Fitting a minibinder to an archaeal cyclophilin-like domain

A surface that mixes aromatic rings with charged loops poses two problems at once: a binder has to cover the greasy parts while leaving the polar groups with partners or with water. That was the task on this site of a cyclophilin TM1367-like domain-containing protein from Thermoplasmata. The structures here were modeled, so every effect on binding is a prediction rather than a measurement.

Target sequence: MDILCDVDGGISLKIRVREDATPTTEALLSALPFEGCASRWGDEVYFGAPFHTLLEEDARADMDVGEVAYWPDGDALALFFGKTPASIDDRPRAYSKCNVVGRMVSDPTILGAVRPGTRIRLSRL

Starting binder: PPPRFISAAAVREAMRELLEDYREEKGSKDSEDVRRLVESFAEHHNDPEAREEIERALEEFLAQ

Folding the sequences together gives this model.
Amino acid sequence: MDILCDVDGGISLKIRVREDATPTTEALLSALPFEGCASRWGDEVYFGAPFHTLLEEDARADMDVGEVAYWPDGDALALFFGKTPASIDDRPRAYSKCNVVGRMVSDPTILGAVRPGTRIRLSRL
Amino acid sequence: PPPRFISAAAVREAMRELLEDYREEKGSKDSEDVRRLVESFAEHHNDPEAREEIERALEEFLAQ
């Protein structure tokens, strides 16, 4: 299932939710639509999620470019598009373990233009 | 940046996991490389207890 991510300033991209349902993907889809304010942490954009789930068995901090994950420690969704302050190499790395919910199927490098405080909205396609 | 209300214990765990992942991926350590990584991770930690936990974890890792 694909969902829409709109960022103020004309940025729009699609997120493909992982096919295997998890408590986190179910919470995400049930909460749509919702808005948050973007924060930046290197090549990561994150914003508040209006739900809370626990760390899942496949949670990890190592990410791939384009992955979207829920971060329980901050109750946030994170969009990874490159190195973060926690990266060990050129790949994204979250601050701490996250539950992966999907991938951006649009080019995620467009997120480099997002400034802190920018409004983000997630909705069904 | 770290969660607004992250405890010192959670900072310690996040740092421990980062350093363990570093060891597994690099196979050895370069103390200058490790110090740069830790400083990058710590950039937005302004709380003294959090910074103390980060420094302690770095010292322990380098002493191994």

The 64-residue binder began with a proline-rich N-terminal loop against the target's W41, Y46, W71 and Y95. Its first two helices also met Y95, along with the target loop running from P85 to R93. Each candidate was made from the parent, the best design up to that point, and compared with it.

The first candidate was L18Y/H45M. In the first helix, L18 had rested against the target's I88 and R93, while H45, in the second, lay against and hydrogen-bonded to the target's Y95. The candidate scored far below the parent. It could not be placed reliably on the target. Tyrosine may have crowded the loop, and methionine could not replace the histidine's hydrogen bond, but either could have been responsible.

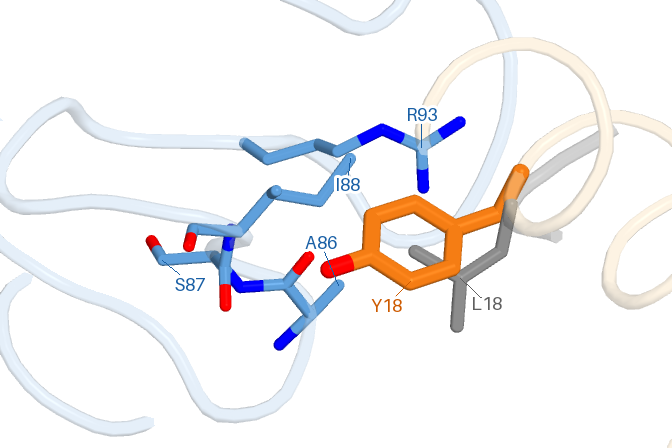
L18Y overlaid on the parent's pose near target A86, I88 and R93, with the old side chain gray, the new one orange and target residues blue. Dashes in these pictures mark polar contacts in a single prediction; the text counts only contacts that most of the models share.

A14M/E25M changed two positions in the first helix. A14 had sat against target Y95, and E25 had formed a salt bridge with target R91 despite lying near the like-charged D89. This was a much poorer predicted binder, with no dependable pose. A long side chain may not fit where alanine did, and the salt bridge was no longer possible.

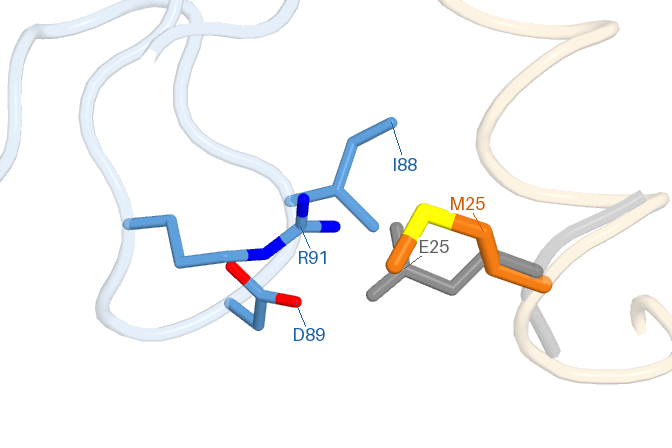
E25M overlaid on the parent's pose beside target I88, D89 and R91.

In L18Y/F41K, the same leucine was replaced along with the binder's F41, a second-helix residue that touched target A86 and Y95 and shared a backbone hydrogen bond with P85. The score fell far below the parent's, and the binding mode was unresolved. Putting a charge between nonpolar surfaces is plausibly costly, although the tyrosine could also explain the loss.

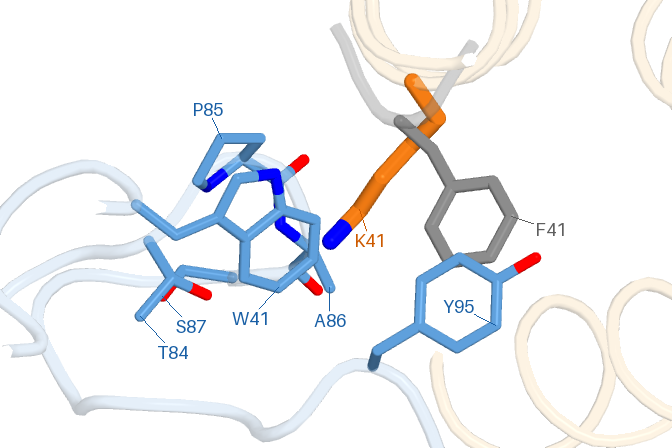
F41K overlaid on the parent's pose among target W41, P85, A86 and Y95.

Next came I6K/E25D, altering a loop isoleucine that leaned on target Y95 and the glutamate paired with target R91. It scored far below the parent and yielded no trustworthy complex. Lysine may have been a poor substitute for a compact hydrophobic contact, though its effect could not be separated from the shortening of the acid.

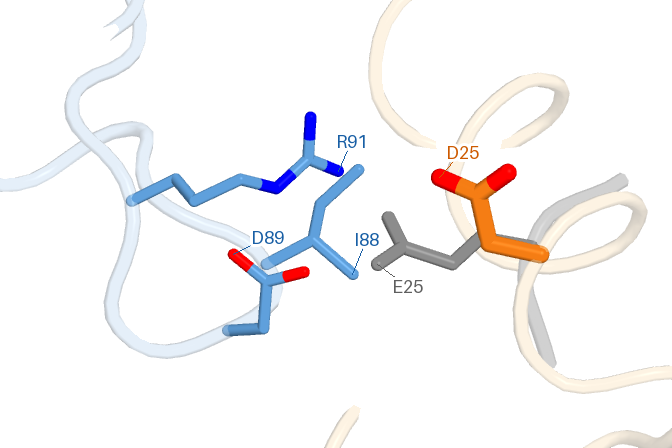
E25D overlaid on the parent's pose near target I88, D89 and R91.

E17D shortened a first-helix acid that only grazed the target's R93 and K97. The result was a better predicted binder and became the parent. Aspartate kept the same marginal contacts, so they offered no explanation for the gain.

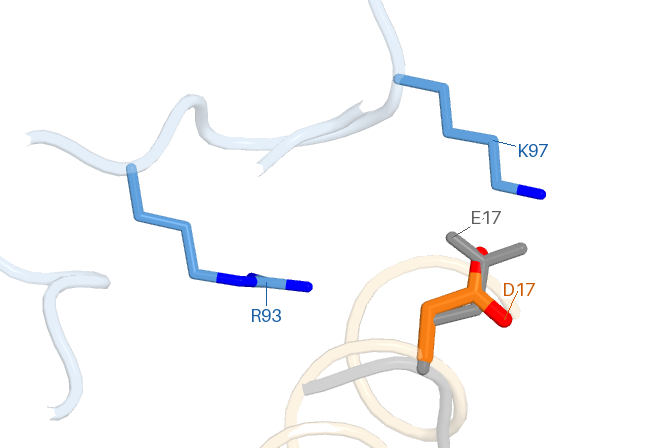
E17D beside target R93 and K97.

E25D was then made alone, at the glutamate lying between the target's D89 and R91. It scored far below the new parent. Both the salt bridge and the nearby like charge remained, leaving the cause unclear.

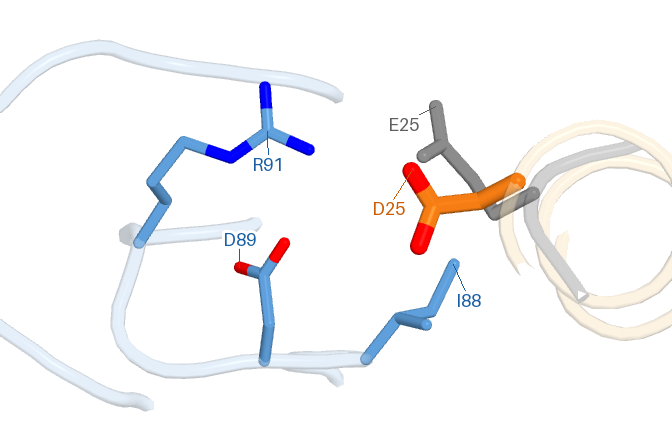
E25D with target I88, D89 and R91.

L18K/H44W replaced the leucine against target I88 and R93, plus a second-helix histidine that just brushed target W41. Predicted binding was much poorer, and no convincing pose emerged. Lysine beside an arginine could be repelled, and tryptophan might have been too large, but neither was tested alone.

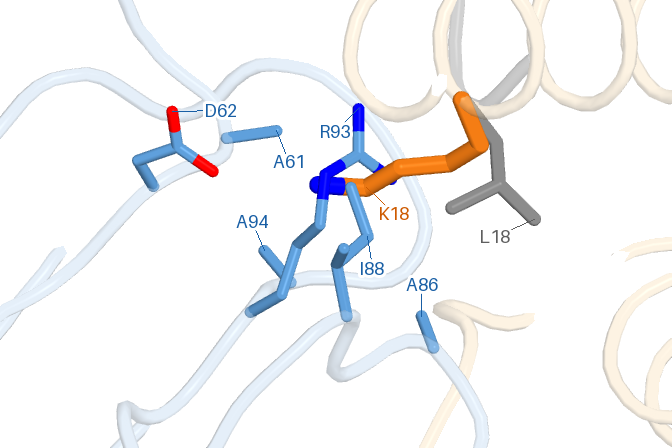
L18K overlaid on the parent's pose near target D62, A86, I88 and R93.

P3Y/V11Y introduced two aromatic rings. In this parent, the loop residue P3 lay on target W71, D73 and G74, while V11 in the first helix scarcely reached target Y95. The pair scored far below the parent, with its placement uncertain. Added bulk, or the loss of proline's rigidity, may have disturbed the loop's fit.

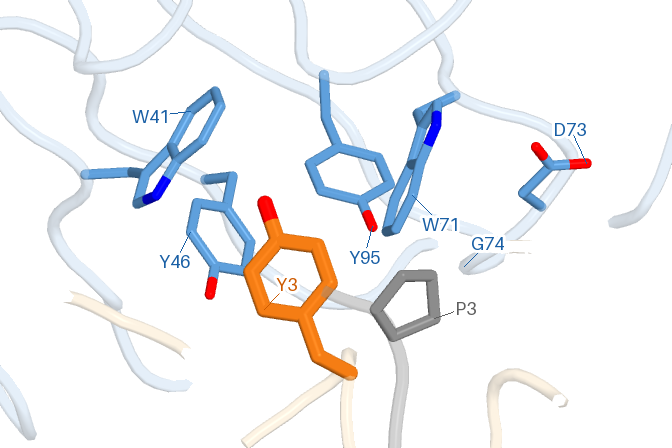
P3Y among target W41, Y46, W71, D73, G74 and Y95.

K26E/F41S reversed a first-helix charge that skimmed target I88 and removed the phenylalanine now nestled against target W41, A86 and Y95. This candidate was a far poorer predicted binder and lacked a reliable pose. Both replacements of F41 had discarded its ring, suggesting that the ring mattered, though each came with another change.

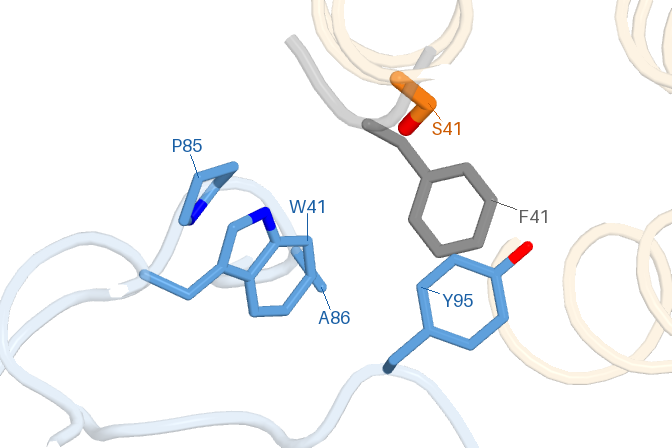
F41S overlaid on the parent's pose with target W41, P85, A86 and Y95.

With P2R/Y22Q, the changes fell on a loop proline touching target Y95 and a first-helix tyrosine covering target I88. The candidate landed far below the parent, and its position on the target was undetermined. Trading two rings for flexible polar chains probably weakened the packing.

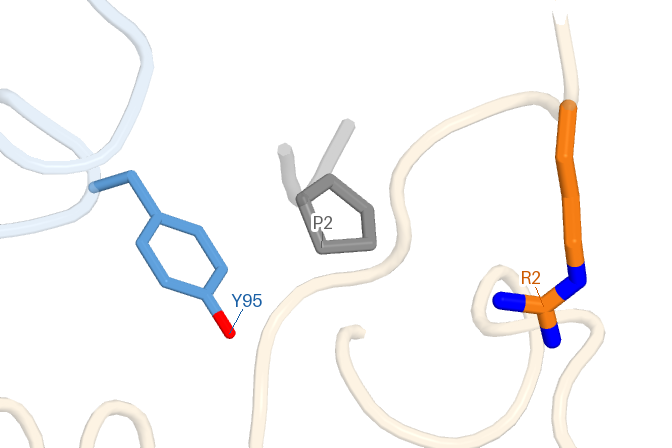
P2R overlaid on the parent's pose beside target Y95.

K26L/S40W altered the lysine at the edge of target I88 and a second-helix serine hydrogen-bonded to the backbone of target P85. It proved a much poorer predicted binder, without a credible docked arrangement. Tryptophan may have been too bulky for that close polar contact; the leucine's part was unknown.

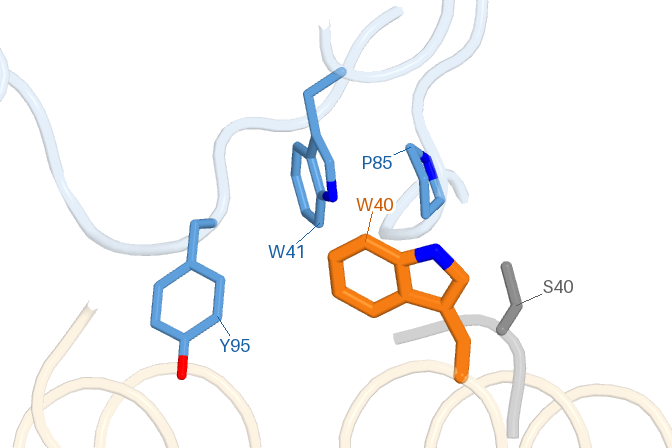
S40W overlaid on the parent's pose near target W41, P85 and Y95.

F5Q/H44F paired a loop position that had no persistent target contact with the histidine brushing target W41. It scored far above the parent and took its place. Q5 remained uninvolved, but F44 packed against the target's W41, Y46, W71 and Y95. Elsewhere, the binder's I6, E25 and S40 gained packing on W71, I88 and P85 respectively, while P2 left Y95. Phenylalanine seemed to fill an aromatic hollow, although this pair alone could not assign the credit.

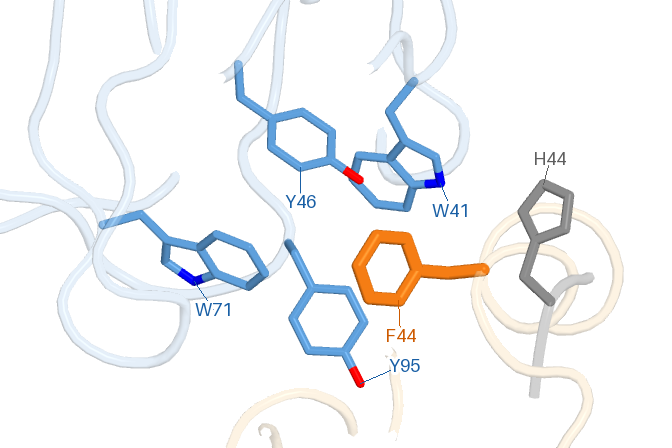
H44F among target W41, Y46, W71 and Y95.

E25D/S40N followed. By now E25 lay against target I88 and D89 with no salt bridge to R91, and S40 both touched and hydrogen-bonded to target P85. The candidate was a better predicted binder and was carried forward. D25 stayed on I88 but cleared the like-charged D89, and N40 preserved the serine's contacts. The binder's K26 exchanged packing on I88 for a hydrogen bond to its backbone, L18 shifted from I88 to A86, and I6 reached D73. E25D had scored far below an earlier parent, so either the altered setting suited it or S40N outweighed its cost.

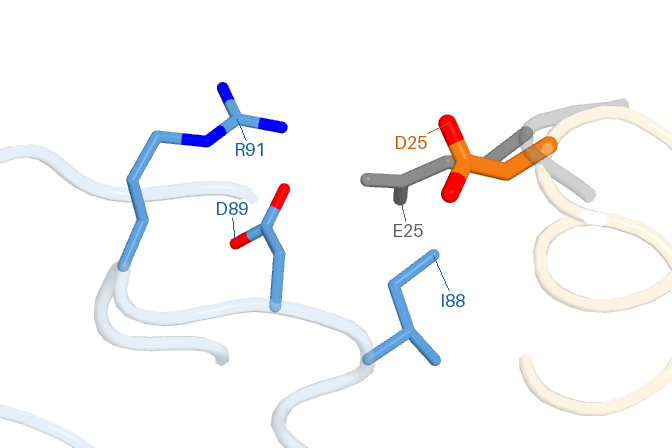
E25D next to target I88, D89 and R91.

F44H restored histidine where phenylalanine contacted the four target aromatics. On its own, this change scored far below the parent. H44 retained only W41, and the binder also lost the K26 hydrogen bond and the packing of N40 on target P85. This isolated the value of F44, whose larger, nonpolar ring probably both filled the hollow and steadied neighboring contacts.

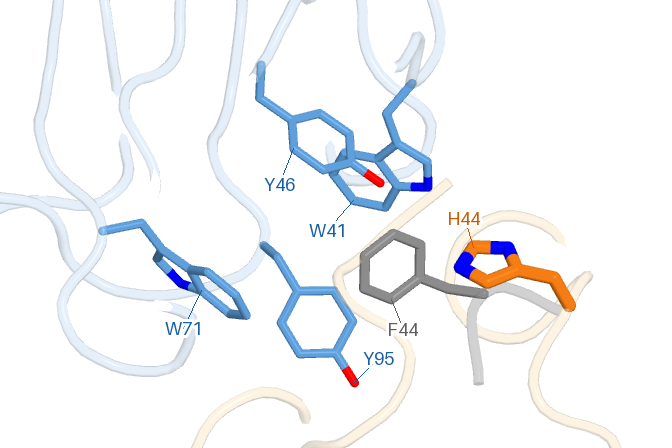
F44H with target W41, Y46, W71 and Y95.

R4G/H45E removed a loop arginine salt-bridged to target D75 and the histidine bonded to target Y95. Predicted binding was far poorer. G4 made no lasting contact and E45 hardly reached Y95, while F44 lost target W71 and N40 lost its hydrogen bond. Giving up two polar anchors together probably loosened the wider interface.

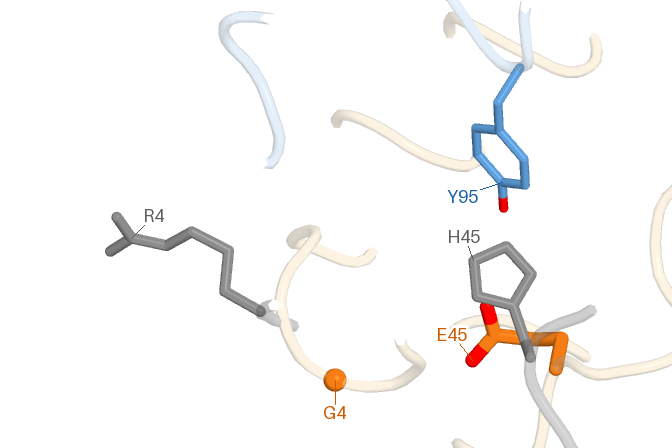
R4G/H45E with target Y95, showing the parent laid onto the new pose.

R36A/L37M changed neighbors in the second helix, where R36 had no regular target contact and L37 rested on target A86. It scored far below the parent and gave no reliable pose. Methionine may have fitted less snugly, or the arginine may have supported the binder's own fold.

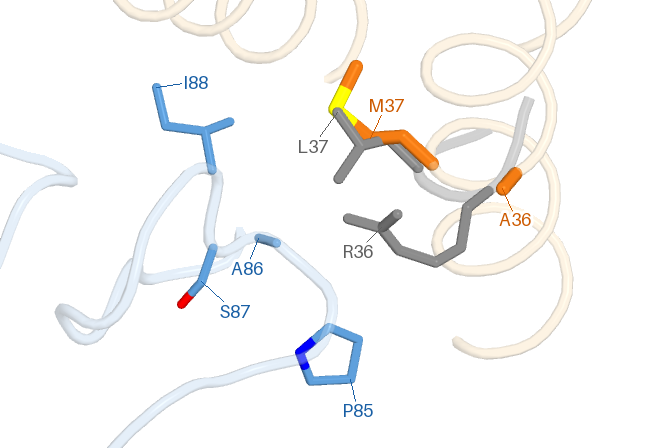
R36A/L37M overlaid on the parent's pose near target P85, A86, S87 and I88.

The best design overall carried F5Q/E17D/E25D/S40N/H44F. It scored far above the starting binder, and its interface was predicted with confidence.

Final binder: PPPRQISAAAVREAMRDLLEDYREDKGSKDSEDVRRLVENFAEFHNDPEAREEIERALEEFLAQ

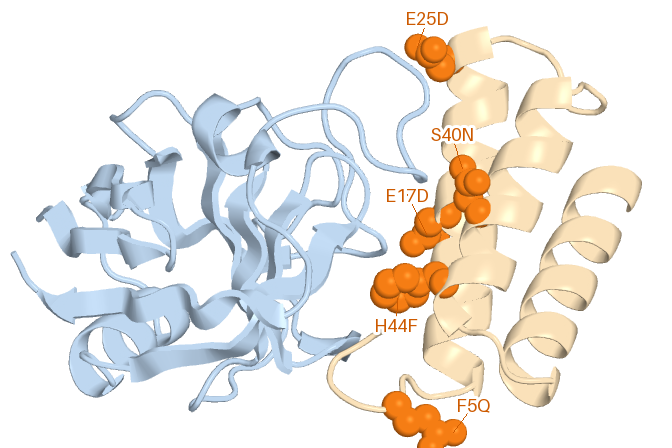
The final complex, with the target pale blue, the binder pale orange and the changed side chains as orange spheres.

Above all, the predictions favored phenylalanine at binder position 44, in the hollow formed by target W41, Y46, W71 and Y95. Around it, the favored design kept an aromatic F41, a small A14, a hydrophobic I6 and the N-terminal prolines, with L18, Y22 and L37 covering the target's A86 to R93 stretch. Its polar anchors were salt bridges from R4 to target D75 and from D21 to target R93, and hydrogen bonds from H45 to target Y95, N40 to the P85 backbone and K26 to the I88 backbone. Most of these preferences rested on paired changes or on contacts alone, so they were less certain than the case for F44.

The predictions argued against histidine at 44 and, more tentatively, against charges in the nonpolar contacts, extra bulk at 14, 18 or 40, and loss of the polar anchors. Short acids were favored at 17 and, only in the setting of the later changes, at 25.